# A nanobody interface on an Actinomycetes acylphosphatase

Target, an acylphosphatase from Actinomycetes: MIRVRAVVTGTVQGVGFRYATYREAQRLGLAGLVRNQADGGVEVEAEGDADAVGQLVTWLKAGPAHARVRQVRVSGREPRGDTGFEVEGDT

Starting nanobody (VHH): EVQLVESGGGLVQPGGSLTLSCAASGFIFSALAIAWYRQAPGKKRELVAYILKTGLGVYMKSVKGRFTISRDNAKNSVYLQMNSLRAEDTAVYYCAALRNSKRGDYWGQGTLVTVSS

Here is the predicted structure of the unmutated complex.
Amino acid sequence: MIRVRAVVTGTVQGVGFRYATYREAQRLGLAGLVRNQADGGVEVEAEGDADAVGQLVTWLKAGPAHARVRQVRVSGREPRGDTGFEVEGDT
Amino acid sequence: EVQLVESGGGLVQPGGSLTLSCAASGFIFSALAIAWYRQAPGKKRELVAYILKTGLGVYMKSVKGRFTISRDNAKNSVYLQMNSLRAEDTAVYYCAALRNSKRGDYWGQGTLVTVSS
Repeated sequence: MIRVRAVVTGTVQGVGFRYATYREAQRLGLAGLVRNQADGGVEVEAEGDADAVGQLVTWLKAGPAHARVRQVRVSGREPRGDTGFEVEGDT
Repeated sequence: EVQLVESGGGLVQPGGSLTLSCAASGFIFSALAIAWYRQAPGKKRELVAYILKTGLGVYMKSVKGRFTISRDNAKNSVYLQMNSLRAEDTAVYYCAALRNSKRGDYWGQGTLVTVSS
């Protein structure tokens, strides 16, 4: 089990990105969260099997149909033992 | 027989560099993510960095910017370049091939890295 934090930049807010990420994470059996950042990016944390996490990261590079992804920056995190994938609002 | 063999450990001064190698056999190397873990005396084993089968390296906060992971699938090998070493990097370093949650990972025997003046 591994956990990543991915920060997605580009035209990625207001285009259904968080919901699309949630659906993809559920399909892959991943736990974690997605939320908008104040600077216009989208932050994703996902944990699970390494192959599933890798597939999500690859998917994030394209995103949903109306998104224009410029960059996905990935860093490691300690797994938290999350059991679901949450869509969070801005804070 | 599945084998992961670490090498390249040793004694180095703070601020120095080492390259660790992990040579693998007995499984389809290109199909698995490969991770480096470390265990300092009296501490739990901790994840350091891993490289996905796509070649993307992912780093824990404690080592990001100082360590670089790479893989050579033709040589069934993974490398960990460790720069700007600190005393807290002293540990036995283990290479692991990560499998799904229903299977155990494959583990090497470890290589000792000591950062000391």

The site spans strand residues Ile2 to Val4 and Val74 to Gly76 of the target, a helix face from Ala50 to Thr58, and loop residues Asp49, Arg77 and Glu78. Below, target residues are always labelled as such, and all others belong to the nanobody. Numbering runs sequentially along each chain, without an antibody scheme. All structures and binding outcomes here are computational estimates, and none has been measured.

CDR2 supplies most of the starting interface. Tyr50 rests on target Ile2 and hydrogen-bonds to the backbone of target Arg3, while Lys53 forms a salt bridge with target Asp51. Leu56, Val58 and Tyr59, with framework residues Met60 and Lys64, line the target from Val74 to Glu78. In CDR3, Leu98 meets target Ala50 and Ser101 meets target Asp49.

Each candidate is made from the working design, the best sequence so far, and compared with it.

## The CDR3 edge

The first candidate puts isoleucine in place of Leu98 and is predicted to bind far worse. Leucine lies against target Ala50, whereas the mutant has no reliable placement on the target. The two side chains are equal in size, so the trouble may be shape: isoleucine branches closer to the backbone.

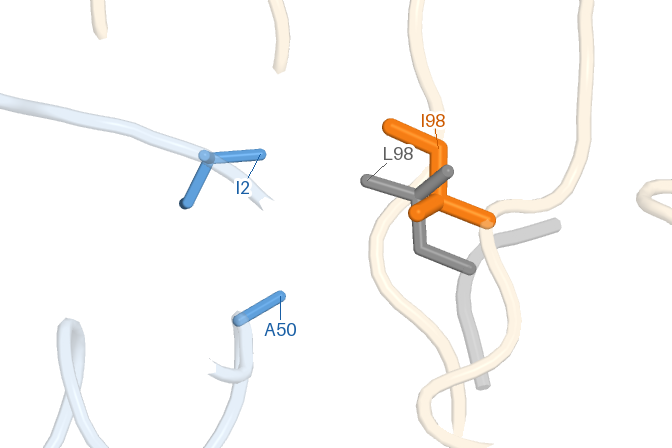
Isoleucine in place of Leu98 near target Ile2 and Ala50, with the old side chain gray, the new one orange and target residues blue. Only one of the repeated predictions is pictured each time, with dashes for its possible hydrogen bonds; the text goes by what most predictions agree on, which may be fewer bonds.

Tyrosine in place of Asn100 also makes predicted binding much worse. The asparagine only grazes target Asp49, and the tyrosine version cannot be positioned with confidence. A long aromatic side chain may be hard to accommodate at this edge.

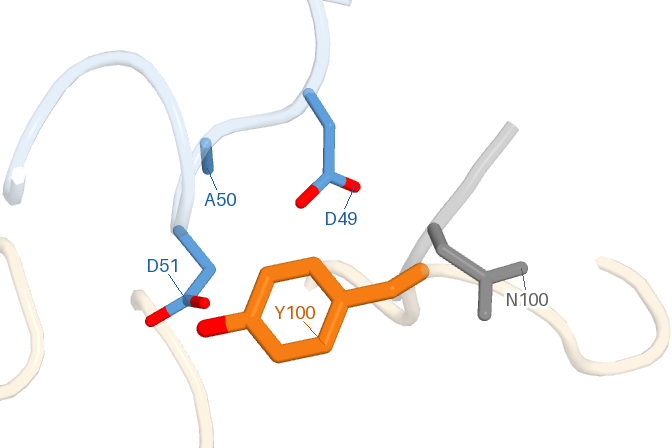
Tyrosine in place of Asn100, with target Asp49, Ala50 and Asp51.

With threonine in place of Leu56 and isoleucine in place of Ser101, the nanobody is predicted to bind far worse. Originally, Leu56 in CDR2 covers target Val74 and Ser101 makes a backbone hydrogen bond to target Asp49; the new contacts are uncertain. Either a smaller nonpolar surface at 56 or added bulk at 101 could be responsible.

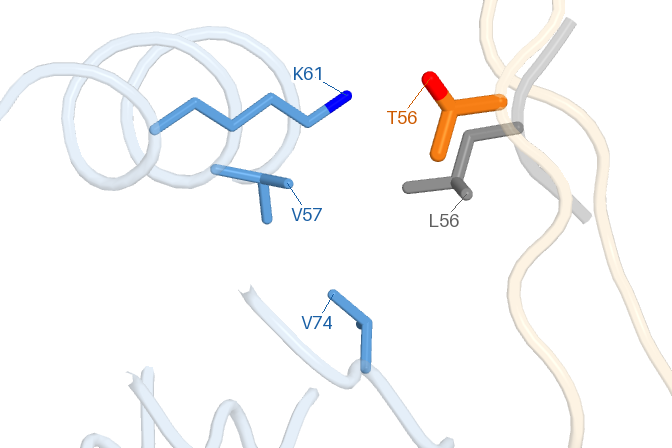
Threonine in place of Leu56, with target Val57, Lys61 and Val74.

## The target's strand and acidic residues

Serine in place of Tyr59 is predicted to bind worse. Tyr59 pairs with target Gly76 through a hydrogen bond between their backbones, and the mutant yields no dependable complex. Serine has the same backbone groups, so the ring may matter indirectly, perhaps by steadying this stretch of the nanobody.

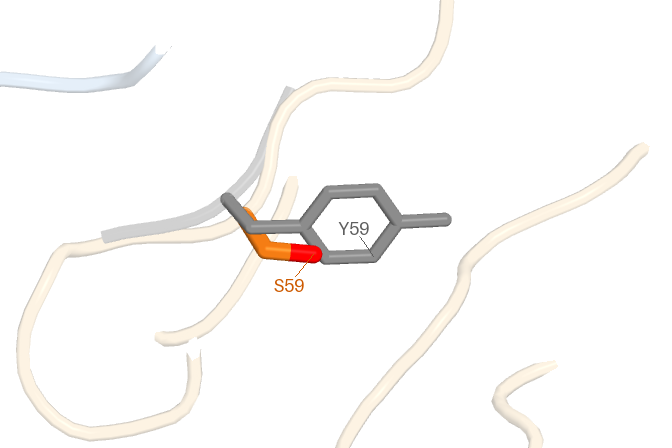
Serine in place of Tyr59, with no target residue near enough to be drawn.

Asparagine in place of Lys53 likewise worsens predicted binding. Lysine reaches target Asp51 with a positive charge, a pairing that the shorter, neutral amide cannot reproduce. Loss of that salt bridge is a likely cause, although the mutant's position on the target is unresolved.

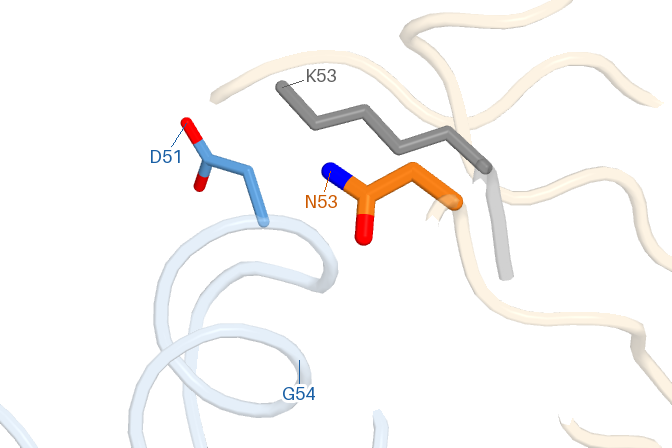
Asparagine in place of Lys53, with target Asp51 and Gly54.

A candidate combining leucine in place of Val58 with tyrosine in place of Asn100 is predicted to bind much worse. Val58 normally sits against target Val74 and Ser75, and Asn100 skims target Asp49, but no trustworthy arrangement emerges for the pair of replacements. The tyrosine is already very costly alone, so this says little about leucine at 58.

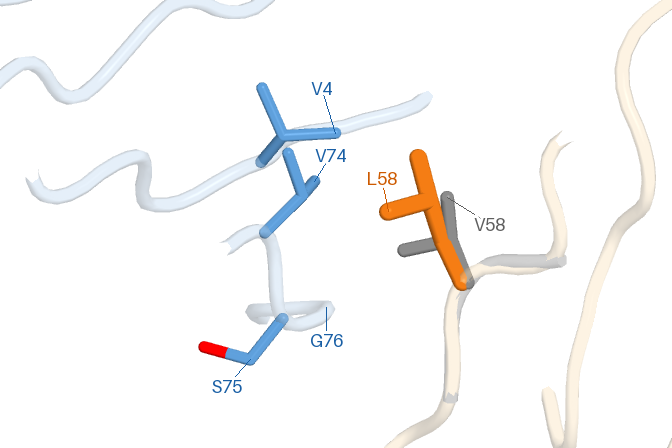
Leucine in place of Val58, overlaid on the earlier design's pose, with target Val4, Val74, Ser75 and Gly76.

Histidine in place of Asn100 leaves predicted binding essentially unchanged. Where asparagine hardly reaches target Asp49, histidine lies against it and forms a hydrogen bond. An extra polar contact need not help, possibly because it displaces equally good bonds to water. The starting sequence remains the working design.

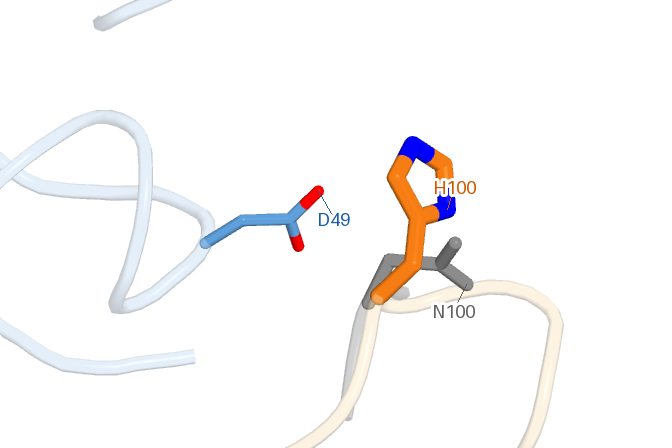
Histidine in place of Asn100, beside target Asp49.

With glutamine in place of Tyr59, the nanobody is predicted to bind worse. The modelled complex is too uncertain to show whether the backbone bond to target Gly76 survives. Both a short and a longer polar side chain fall behind tyrosine, which supports a role for the ring without establishing it.

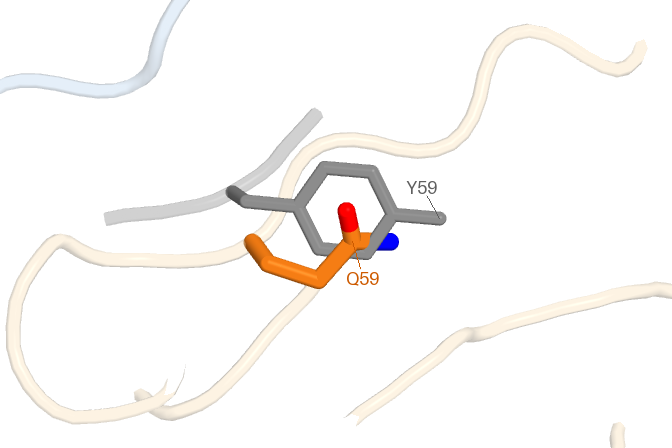
Glutamine in place of Tyr59, with no target residue within drawing range.

Serine in place of Asn100, together with asparagine in place of Asp105, gives a candidate predicted to bind better. Position 100 still only brushes target Asp49, and position 105 has no lasting target contact before or after, so the contacts do not explain the gain. Removing a negative charge might suit a site with several acidic residues, but neither mutation is tested alone. Both enter the working design.

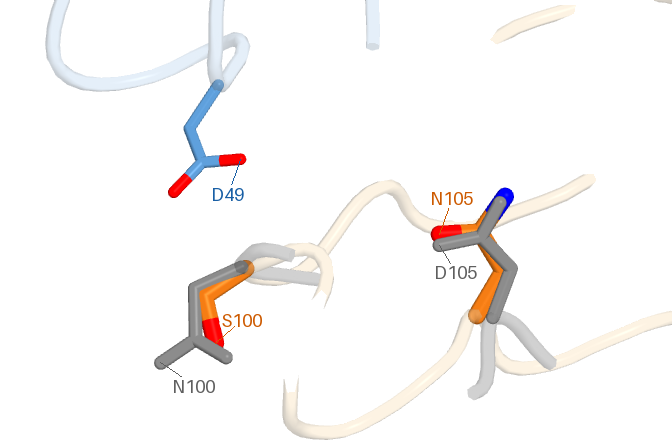
Serine in place of Asn100 and asparagine in place of Asp105, with target Asp49.

## CDR2 across the strands and helix

Aspartate in place of Tyr50 is predicted to bind far worse. In the working design the tyrosine lies on target Ile2, and with aspartate the binding geometry becomes unclear. A short, charged side chain is probably a poor partner for this hydrocarbon surface, since burying a carboxylate means stripping away its water.

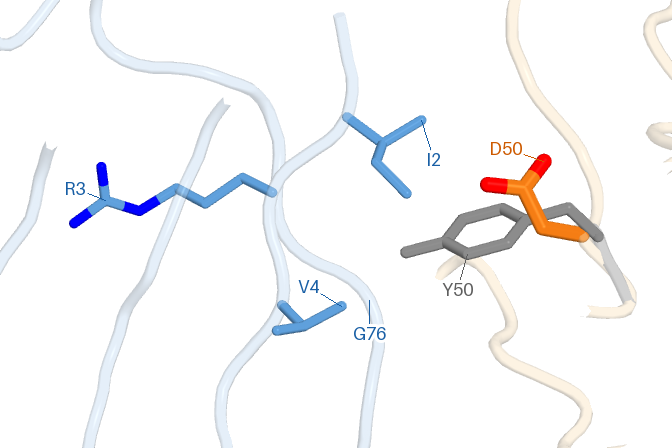
Aspartate in place of Tyr50, overlaid on the earlier design's pose, with target Ile2, Arg3, Val4 and Gly76.

Phenylalanine in place of Leu52 is predicted to bind far better. Leucine makes only glancing contact with target Ile2, Ala50 and Gly54, while phenylalanine settles against target Ile2, Val53 and Gly54. The larger ring appears to fill nonpolar space between strand and helix, where the target glycine's lack of a side chain allows a close approach. Phe52 is carried forward.

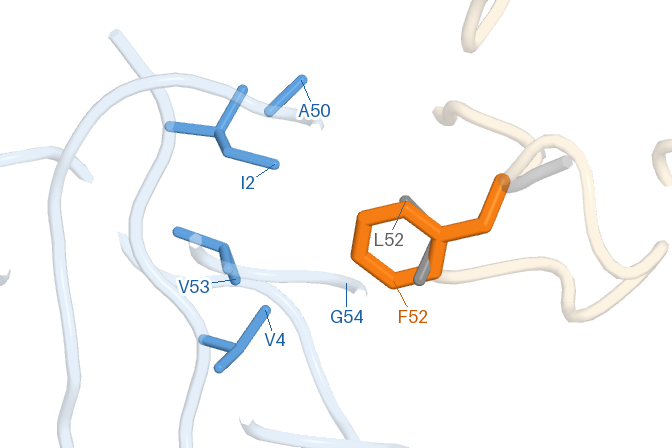
Phenylalanine in place of Leu52, with target Ile2, Val4, Ala50, Val53 and Gly54.

Pairing alanine in place of Tyr50 with phenylalanine in place of Leu56 makes predicted binding worse. Alanine gives up the contact with target Ile2, and Val58 no longer rests on target Ser75. Phe56 keeps leucine's contact with target Val74 and adds target Val57. The missing ring at 50 may outweigh that addition, though the two effects cannot be separated.

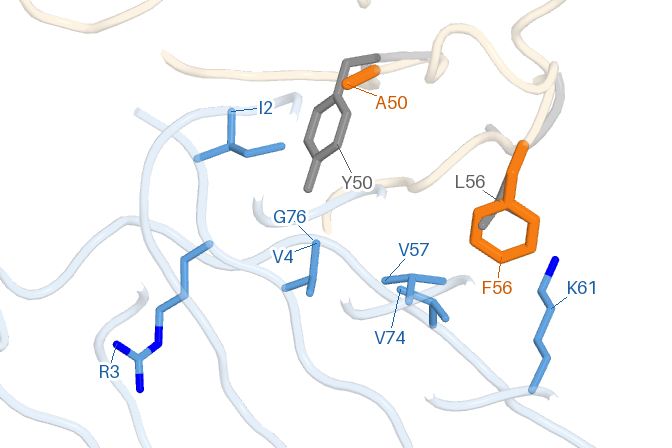
Alanine in place of Tyr50 and phenylalanine in place of Leu56, with target residues including Ile2, Val4, Val57 and Val74.

The candidate with glutamate in place of Tyr50 and asparagine in place of Thr54 is predicted to bind much worse. Beforehand, Tyr50 covers target Ile2 and Thr54 just reaches target Thr58; afterwards, the nanobody has no well-defined position. The result echoes aspartate at 50 and suggests that an acid is unwelcome there, but Asn54 may contribute.

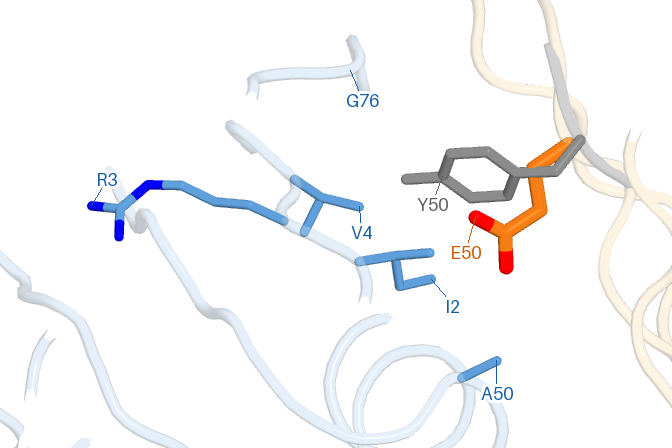
Glutamate in place of Tyr50, overlaid on the earlier design's pose, with target Ile2, Arg3, Val4, Ala50 and Gly76.

Serine in place of Val58 sharply worsens predicted binding. Valine fits against target Val74 and Ser75, and the serine mutant gives no credible picture of its contacts. Valine offers nonpolar surface and favors an extended backbone, and losing either property could weaken the fit along this strand.

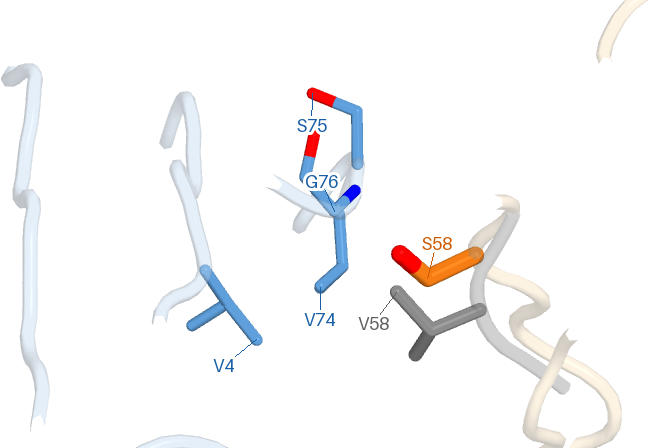
Serine in place of Val58, with target Val4, Val74, Ser75 and Gly76.

With aspartate in place of Thr54 and glycine in place of Arg103, the design is predicted to bind far worse. Asp54 keeps threonine's faint contact with target Thr58 and also grazes target Lys61, while neither residue at 103 holds a consistent target contact. These small shifts do not account for the loss. Both mutations make the nanobody more negative, and glycine may loosen CDR3, but either explanation is speculative.

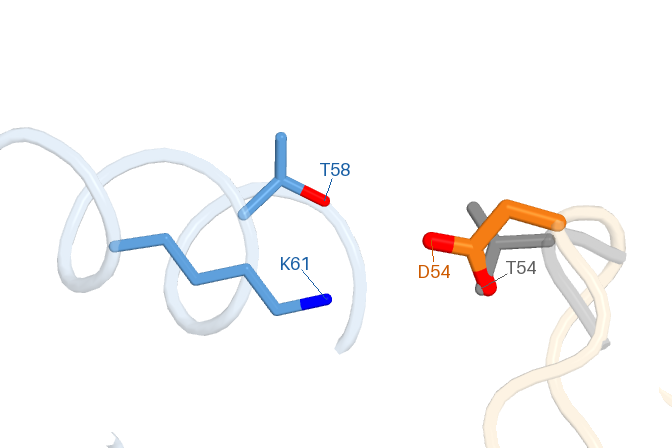
Aspartate in place of Thr54, with target Thr58 and Lys61.

Tryptophan in place of Tyr50 yields a nanobody predicted to bind much better. Tyrosine rests on target Ile2, whereas tryptophan spans target Ile2, Val4 and Gly76. The broader ring probably covers more nonpolar surface across the strands, consistent with the losses in candidates carrying small or acidic residues here. Trp50 joins the working design.

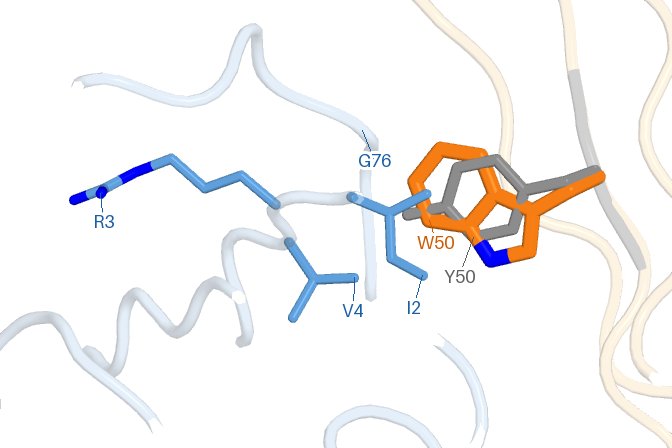
Tryptophan in place of Tyr50, with target Ile2, Arg3, Val4 and Gly76.

## The whole interface

The best design overall: EVQLVESGGGLVQPGGSLTLSCAASGFIFSALAIAWYRQAPGKKRELVAWIFKTGLGVYMKSVKGRFTISRDNAKNSVYLQMNSLRAEDTAVYYCAALRSSKRGNYWGQGTLVTVSS

It differs from the start by Trp50, Phe52, Ser100 and Asn105. It is predicted to bind far better than the starting nanobody, and its interface is modelled with confidence.

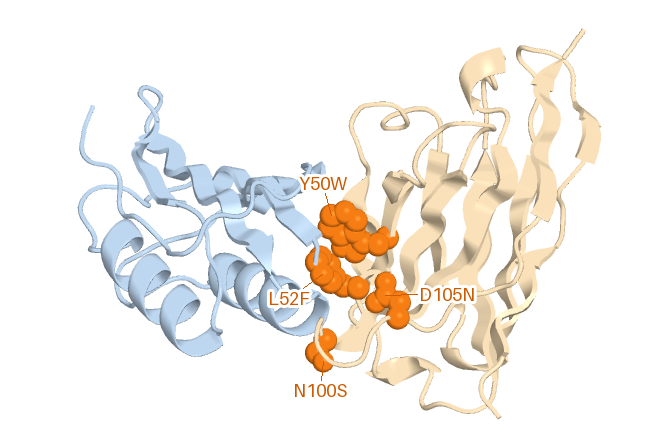
The final complex, with the target pale blue, the nanobody pale orange and side chains that differ from the start as orange spheres.

The predictions favor large aromatic side chains in CDR2: tryptophan at 50 over target Ile2, Val4 and Gly76, and phenylalanine at 52 between target Ile2 and the helix. Around them, they favor a positive Lys53 opposite target Asp51, a nonpolar Val58 along the strand, tyrosine at 59 where the backbone pairs with target Gly76, and leucine at 98 against target Ala50. Leu56, Met60 and Ser101 also keep their contacts, though none is varied alone.

Position 100 accepts asparagine or histidine, and serine there is favored in combination with Asn105. The predictions argue against an acid at 50, asparagine at 53, serine at 58, serine or glutamine at 59, isoleucine at 98 and tyrosine at 100. More tentatively, they discourage shrinking position 50 or making the nanobody more negative.